The starting design was a nanobody of 124 residues, set against a phage head-tail joining protein from Pseudonocardiaceae.

Target sequence: MWWVVVEEQRGGGEARTWSVTETKPAGGDREHADEVARRLAFGHRPVHPASVEERKVLRVGEGYLVIATGRTGSGHFRVTLGETVAEPA

Starting nanobody sequence: QVQLVESGGGLVQAGDSLTLSCAASGRTSRLTVVGWFRQHPGKEREFVASIFLRGGFIYYADSVKGRFTISRDDVKNMVYLQMNSLKPEDTAVYYCAATRYAAGYNTAEEFEYWGQGTQVTVSS

The two are predicted to dock like this:
């Protein structure tokens, strides 16, 4: 089972923390999960900045680093793939 | 502020072709997805096709796949819907829609900006 995970800073000012903000199931097909991840890299609405003017989308390993610039500041988020780890019965 | 204007609708016969155009103006550089939706009388809007302006993704509803083609001209800020092999069931008001943010590609609620619509009528 593949998942696509978005990580970014949440909260405001001094209270900003790095958090998981999205966890999307992407089925059993790795190629489909890659497509979902790439779609989110271009389309996800980040917490910071609240209004995106520009995105720099970078492939980092098997995921994406997205640097988002707004009118008054910038932020970044990560889109990563995860596979559910099978557990012994 | 983004404004979308559709054109190219009309009355045609079953089997004919028609091209719809969507002209975008205003702050269009922030858009990520442009799509086409249609609304049959008394029904909710349904997804037809969409194109990501970056990343190269194109999507179609199953009912139009193979018959309709979405394309764009970045210089003119135009998106087109080429509709071939039209059927009476394609009769609807067609809307151009766009958004700055999308987690998916086919849900009307994710689209922020909408045109006024253009009527397409396909007679048998």
């Amino acid at each position: 089972m593949w998942w696509v995970v978005v990580e970014e800073q949440r909260g405001g000012g001094e209270a900003r923390t790095w958090s998981v903000t999205e966890t999307k199931p992407a089925g059993g097909d790795r190629e489909h999960a890659d497509e979902v991840a790439r779609r989110l890299a271009f389309g996800h609405r980040p917490v910071h900045p609240a209004s995106v003017e520009e995105r720099k989308v970078l492939r980092v390993g098997e995921g994406y680093l997205v640097i988002a610039t707004g009118r008054t500041g910038s932020g970044h988020f990560r889109v990563t793939l995860g596979e559910t780890v099978a557990e012994p019965a | 502020q983004v404004q979308l204007v559709e054109s190219g609708g009309g009355l045609v016969q079953a089997g004919d072709s028609l091209t719809l155009s969507c002209a975008a103006s205003g702050r269009t550089s922030r858009l990520t997805v442009v799509g086409w939706f249609r609304q049959h009388p008394g029904k909710e809007r349904e997804f037809v096709a969409s194109i990501f302006l970056r990343g190269g993704f194109i999507y179609y509803a199953d009912s139009v796949k193979g018959r309709f083609t979405i394309s764009r001209d970045d210089v003119k800020n135009m998106v087109y819907l080429q509709m071939n092999s039209l059927k009476p069931e394609d009769t609807a008001v067609y809307y151009c829609a766009a958004t700055r943010y999308a987690a998916g590609y086919n849900t009307a609620e994710e689209f922020e900006y909408w045109g006024q619509g253009t009527q397409v009528t396909v007679s048998s």

All structures and outcomes here were computed, with predicted complexes judged at the interface, and none was measured. Numbering runs sequentially along each chain, without an antibody scheme.

The nanobody's CDR2 lay along a target helix bearing E35, R38, R39 and F42. CDR3 reached the same helix and the following loop, where the binder's A102 made a backbone hydrogen bond with the target's G43. In CDR1, R27 and R30 formed salt bridges with the target's E53. Each variant was compared with the template, the highest-ranking design up to that point, which at first was the starting design.

The first replacement was A to E at position 103 in CDR3, where the alanine had only grazed the target's K24, R39 and L40. The predicted ranking was essentially unchanged, and the template stayed. The glutamate rested against K24, L40 and H44 and hydrogen-bonded to H44, but it also approached the target's E22, whose negative charge may have offset those contacts.

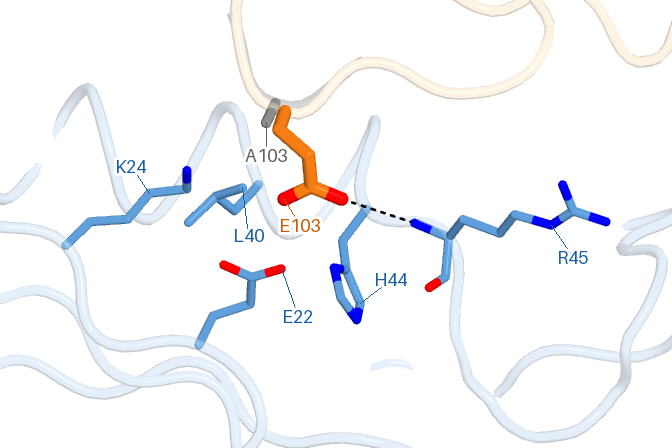
A to E at position 103 near the target's E22, K24, L40 and H44, with the old side chain gray, the new one orange and target residues blue. In every panel, a dashed line is a polar contact in that particular model; only those that persist from model to model count as bonds in the text.

Next door, G to L at position 104 replaced a glycine in faint contact with the target's R39. The result was a large predicted loss. The complex could not be modelled reliably, so no new contacts could be read and the cause remained unclear.

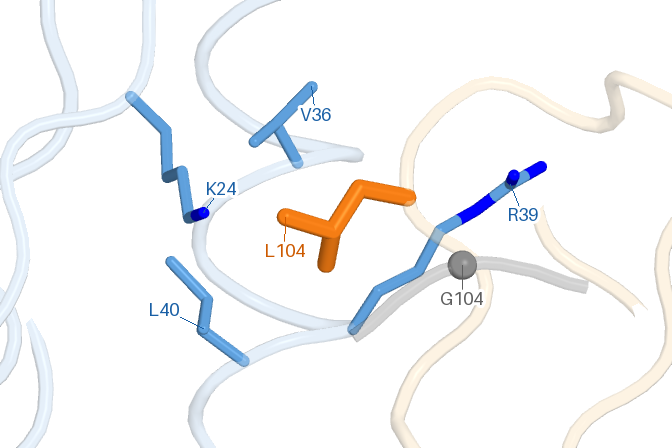
G to L at position 104, with the target's K24, V36, R39 and L40.

In CDR2, R to F at position 54 removed an arginine that lay against the target's F42 and hydrogen-bonded to the backbone of its R55. This variant ranked far lower and had no dependable placement. A phenyl ring can pair with another aromatic ring but cannot donate that hydrogen bond, a plausible reason for the drop.

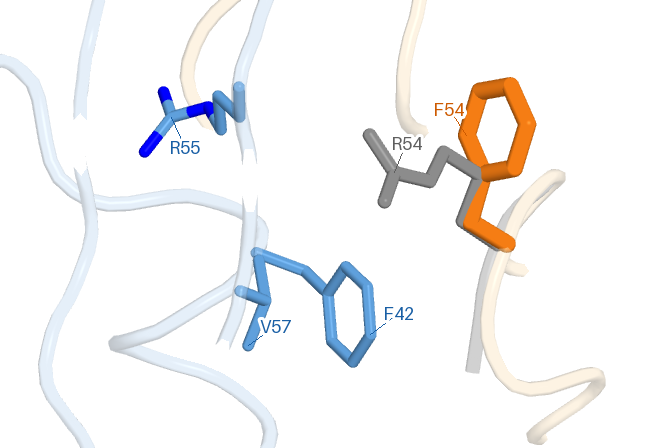
R to F at position 54, overlaid on the template's pose beside the target's F42, R55 and V57.

E to K at position 112 reversed the charge of a CDR3 residue with no consistent target contact. A large predicted loss followed, with the binding mode unresolved. Interface contacts did not explain it, though the glutamate might have helped hold the loop's shape.

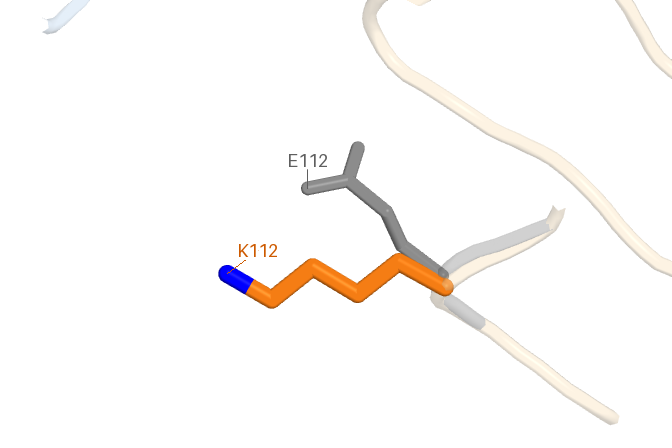
E to K at position 112, overlaid on the template's pose, with no target residue near enough to draw.

The binder's Y101 leaned on the target's R45 and V52 and hydrogen-bonded to the V52 backbone. With Y to I at position 101, the design ranked much lower and its pose became uncertain. Isoleucine is hydrophobic, but it probably could not match the reach of a flat ring tipped with a hydroxyl.

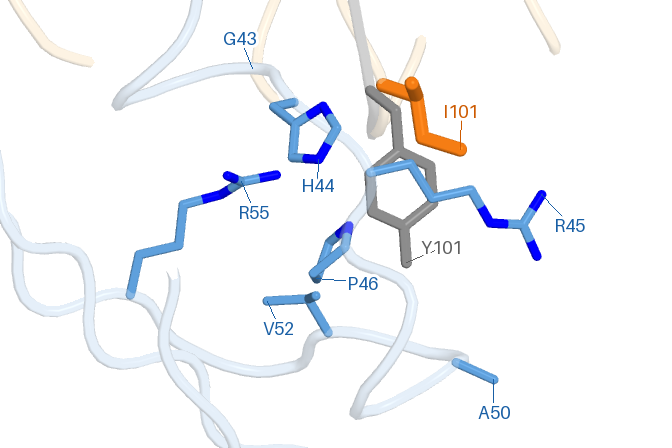
Y to I at position 101, overlaid on the template's pose near the target's R45, V52 and R55.

R to L at position 54 put an aliphatic side chain where arginine had met the target's F42 and R55 backbone. The prediction was a large loss, without a trustworthy pose. Like phenylalanine, leucine offered a nonpolar surface and no side-chain donor, suggesting that hydrophobic contact alone was insufficient here.

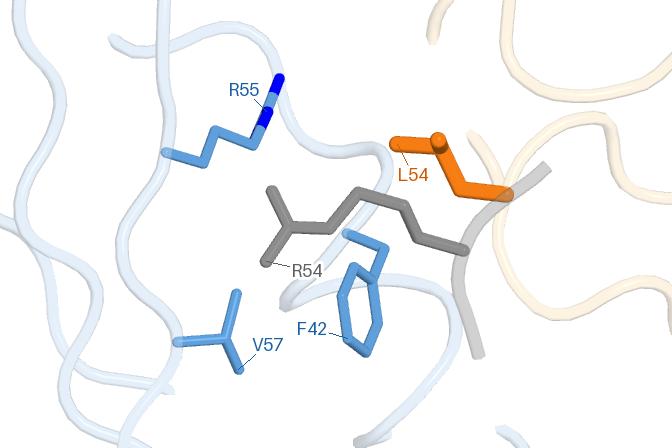
R to L at position 54, with the target's F42, R55 and V57.

The next variant combined R to K at position 54, F to N at position 57 and Y to F at position 105. Besides the arginine's contacts, this involved F57, which covered the target's E35, R38 and R39, and Y105, which lay against R39. It ranked far lower and could not be placed with confidence. Lysine kept the charge and phenylalanine kept the ring, while asparagine gave up a broad surface, but their effects could not be separated.

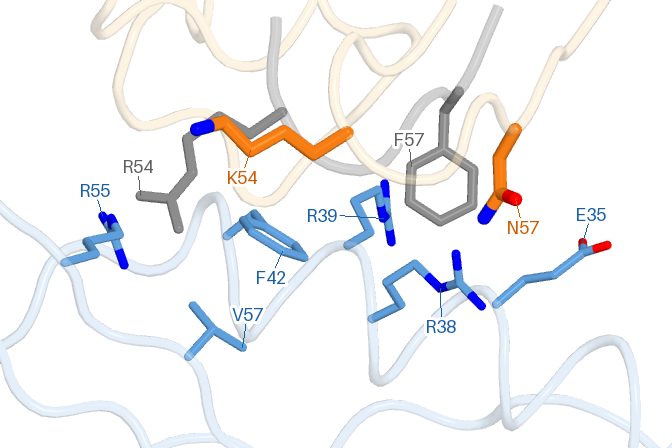
F to N at position 57 and R to K at position 54, with the target's E35, R38, R39, F42 and R55.

R to N at position 30 came with F to D at position 52 and G to D at position 104. The binder's R30 had bonded to the target's S51 and E53, while F52 and, lightly, G104 had touched R39. The predicted loss was large and the pose unsettled. Aspartates near an arginine can look attractive, but they may not have made up for a lost ring and salt bridge.

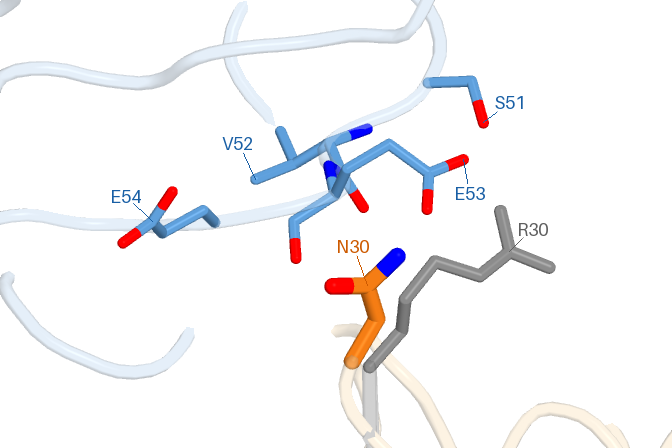
R to N at position 30, overlaid on the template's pose near the target's S51, V52 and E53.

Another variant carried R to Y at position 30, R to G at position 54 and Y to F at position 101. The old residues had hydrogen-bonded to the target's S51, R55 and V52, respectively. The design fell far below the template, and no reliable complex emerged. Stripping polar groups from several anchors at once probably contributed.

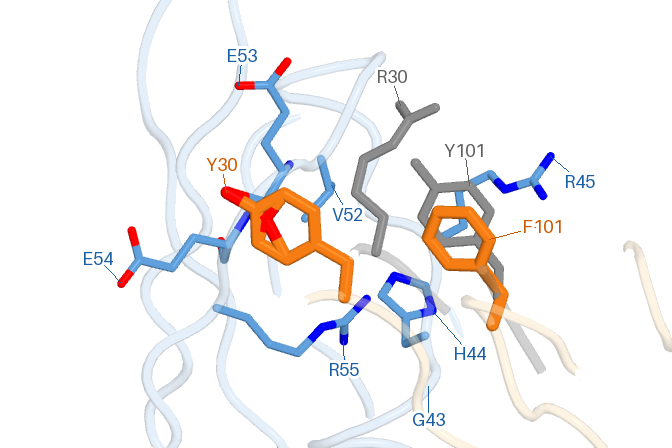
Y to F at position 101 and R to Y at position 30, with the target's R45, V52, E53 and R55.

T to M at position 32, F to Q at position 52 and R to F at position 54 were tried together. The binder's T32 had brushed the target's F42, F52 had rested on R39, and R54 had linked F42 with the R55 backbone. This brought a large predicted loss and a doubtful placement. Phenylalanine at 54 had already done as much alone, so little was learned about the other replacements.

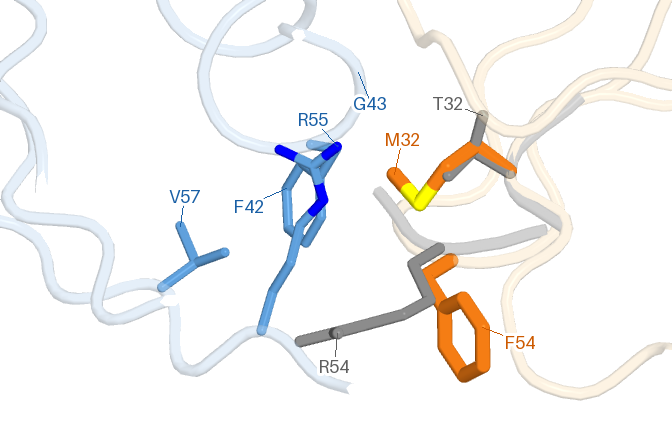
R to F at position 54 and T to M at position 32, overlaid on the template's pose by the target's F42, G43 and R55.

Y to L at position 105 exchanged a CDR3 ring that lay against the target's R39. The variant ranked much lower, its orientation undetermined. Aromatic faces interact well with arginine's flat, charged end, and leucine probably could not supply the same attraction.

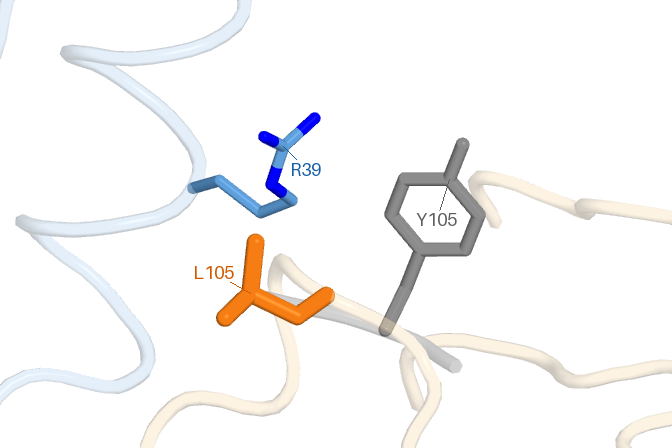
Y to L at position 105, overlaid on the template's pose beside the target's R39.

T to V at position 32 was then combined with A to E at position 103 and G to L at position 104. The old residues made only light contacts: T32 with the target's F42, A103 with K24, R39 and L40, and G104 with R39. The outcome was a predicted gain, and this variant became the template.

E103 now formed a salt bridge with the target's K24, lay against L40 and hydrogen-bonded to H44, though it remained near E22. V32 just reached F42 and G43, and L104 only skimmed R39. The salt bridge may have helped, but glutamate alone had been neutral, leucine alone had ranked far lower, and valine was never tested alone. The gain therefore belonged to the combination, showing that single effects need not add up.

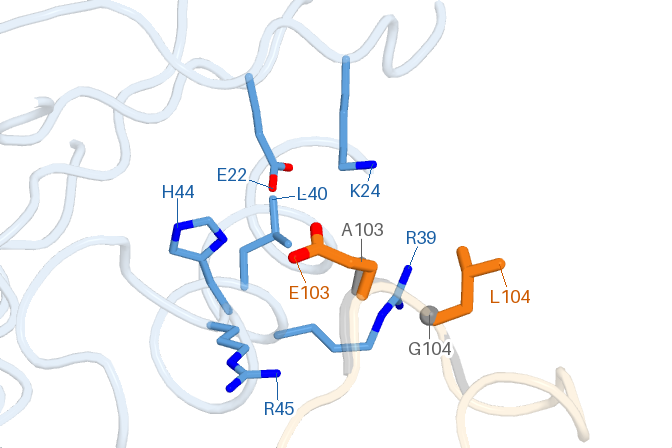
A to E at position 103 and G to L at position 104, with the target's E22, K24, R39, L40 and H44.

On this template came G to R at position 55, Y to T at position 59 and Y to S at position 105. The backbone of G55 had hydrogen-bonded to the target's R38, Y59 had bonded to E35 and R39, and Y105 had lain against R39. The ranking dropped sharply, with no credible pose. Likely causes included a new positive charge beside R38 and the removal of rings around R39.

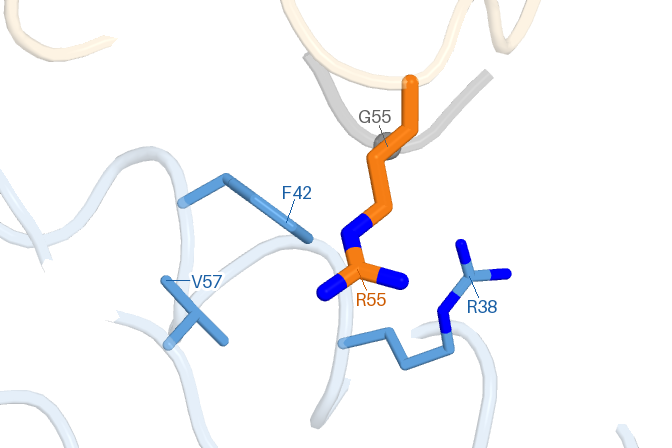
G to R at position 55, overlaid on the template's pose near the target's R38, F42 and V57.

F to W at position 52 enlarged a CDR2 ring that rested on the target's R39. This variant ranked higher and became the template. Tryptophan kept the R39 contact and also reached F42, so its broader face probably fitted this part of the helix better. Elsewhere, the binder's E103 gained a backbone hydrogen bond to R39, and its R30 no longer sat near the positive charge of the target's R71.

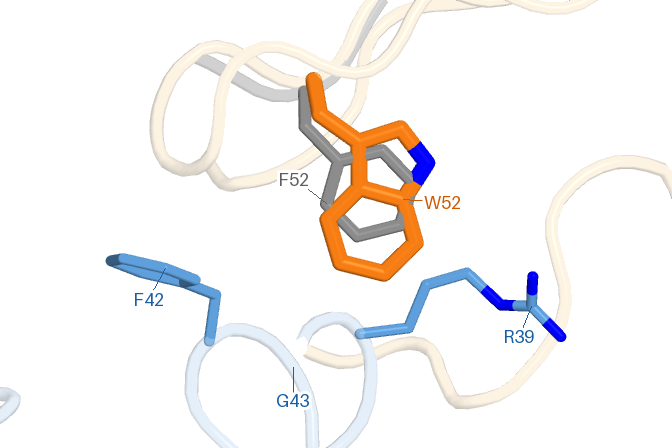
F to W at position 52, with the target's R39, F42 and G43.

V to T at position 32 and L to G at position 104 restored starting residues, alongside E to P at position 103. V32 and L104 had touched the target only lightly, whereas E103 had bonded to its K24, R39 and H44. A large predicted loss resulted, and the model gave no firm placement. Proline lacks both the carboxylate and a backbone NH, which may have mattered, although the reversions could also have contributed.

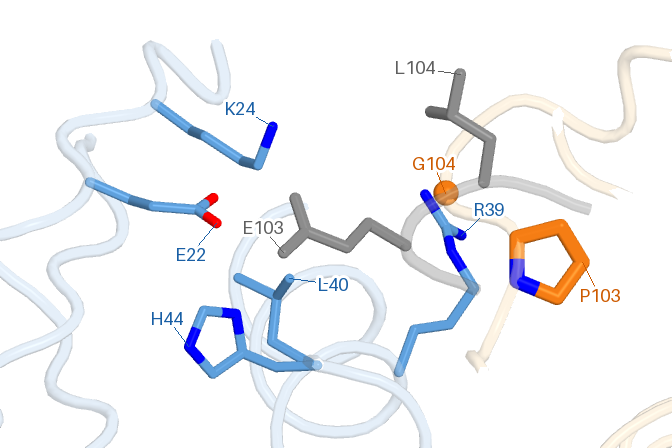
E to P at position 103 and L to G at position 104, overlaid on the template's pose near the target's K24, R39, L40 and H44.

R to Y at position 27 was joined by F to H at position 57 and E to H at position 103. In the template, R27 sat near the target's R71, F57 covered E35, R38 and R39, and E103 paired with K24. The design ranked far lower, with its position on the target in doubt. Any relief of repulsion from R71 was perhaps outweighed by losing the salt bridge and having a smaller, more polar ring at 57.

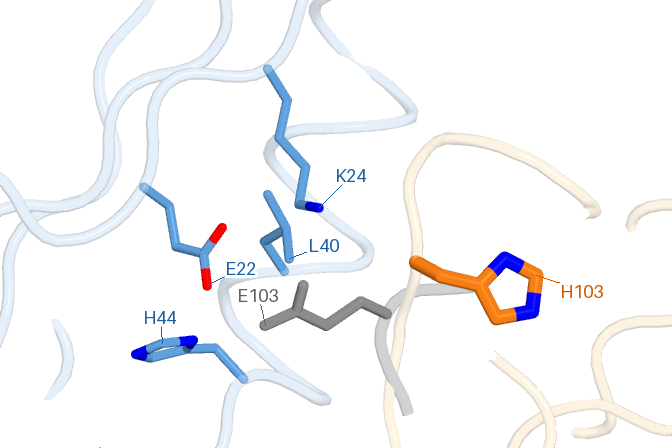
E to H at position 103, with the target's E22, K24, L40 and H44.

Another variant brought together V to T at position 32, R to L at position 54 and L to G at position 104. V32 had grazed the target's F42 and G43, R54 had met F42 and the R55 backbone, and L104 had skimmed R39. The predicted loss was large, though the contacts could still be read. T32 hydrogen-bonded to the F42 backbone, and G104 stayed lightly on R39. L54 kept the F42 contact but lost the bond to R55, consistent with that bond being important, although the reversions were not isolated.

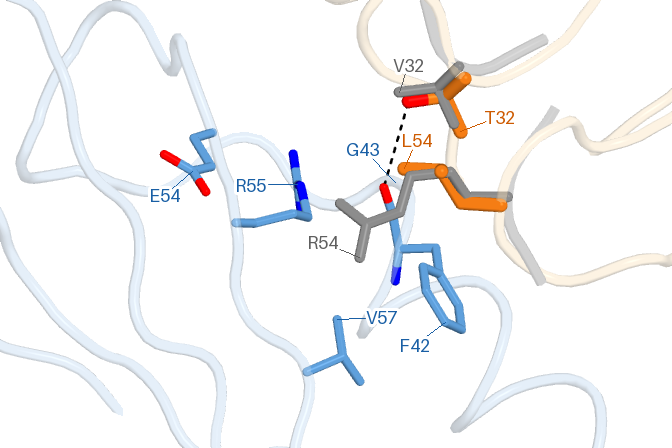
R to L at position 54 and V to T at position 32, with the target's F42, G43 and R55.

Y to R at position 101 replaced the tyrosine lying against the target's R45 and V52 and bonded to the V52 backbone. The variant ranked far below the template and yielded no reliable pose. Arginine can donate hydrogen bonds, but it would bring a positive charge close to R45. Together with the isoleucine result, this suggested a site suited to an uncharged ring.

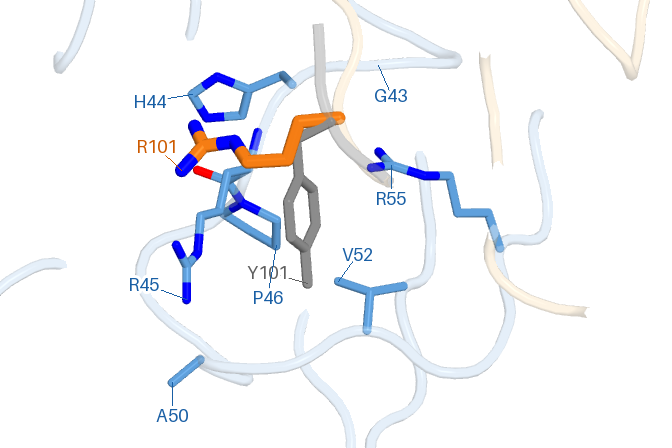
Y to R at position 101, overlaid on the template's pose near the target's R45, V52 and R55.

R to L at position 54 was also tried with E to A at position 103 and L to G at position 104. The old residues had met the target at F42 and R55, around K24 and H44, and lightly at R39, respectively. The prediction was a large loss. L54 retained only F42, while A103 and G104 made glancing contacts. The binder's R27 was no longer near the target's R71, but this apparently did not compensate for the missing bonds to K24, R39, H44 and R55.

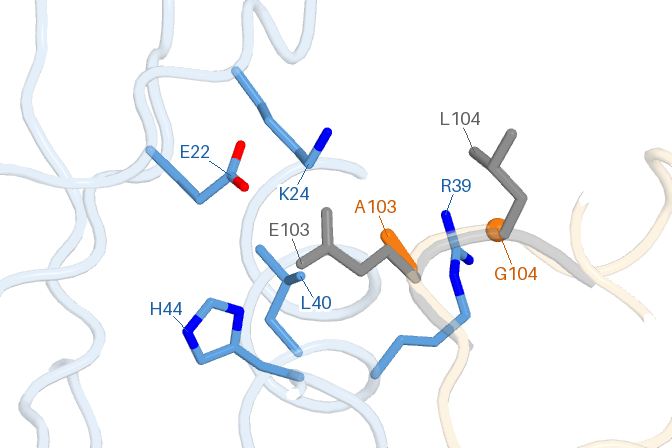
E to A at position 103 and L to G at position 104, with the target's K24, R39, L40 and H44.

The best design overall was the template carrying T to V at position 32, F to W at position 52, A to E at position 103 and G to L at position 104. It ranked far higher than the start, with moderate confidence in its predicted interface.

Final nanobody sequence: QVQLVESGGGLVQAGDSLTLSCAASGRTSRLVVVGWFRQHPGKEREFVASIWLRGGFIYYADSVKGRFTISRDDVKNMVYLQMNSLKPEDTAVYYCAATRYAELYNTAEEFEYWGQGTQVTVSS

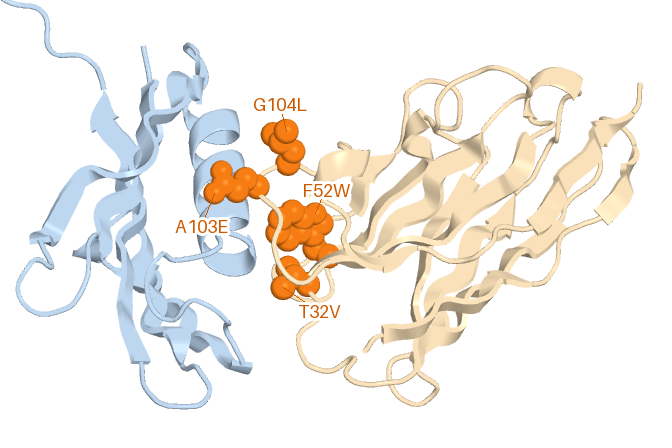
The final complex, with the target pale blue, the binder pale orange and side chains that differ from the start as orange spheres.

For this target, the predictions favored aromatic side chains around its R39: tryptophan at binder position 52, which also reached F42, and tyrosine at 105, with F57 and Y59 retained along the helix. They favored arginine at 54, bonding to the target's R55 backbone, and tyrosine at 101, against R45 and V52. Glutamate at 103 suited the target's K24 and H44, but brought a gain only in company with V32 and L104. The binder's R30 against E53 and the backbone bonds from G55 and A102 completed the interface, though none was tested alone.

The predictions argued against nonpolar replacements at 54, aliphatic ones at 101 or 105, a positive charge at 101, and leucine at 104 on its own. Even lysine at 112, away from the target, was disfavored.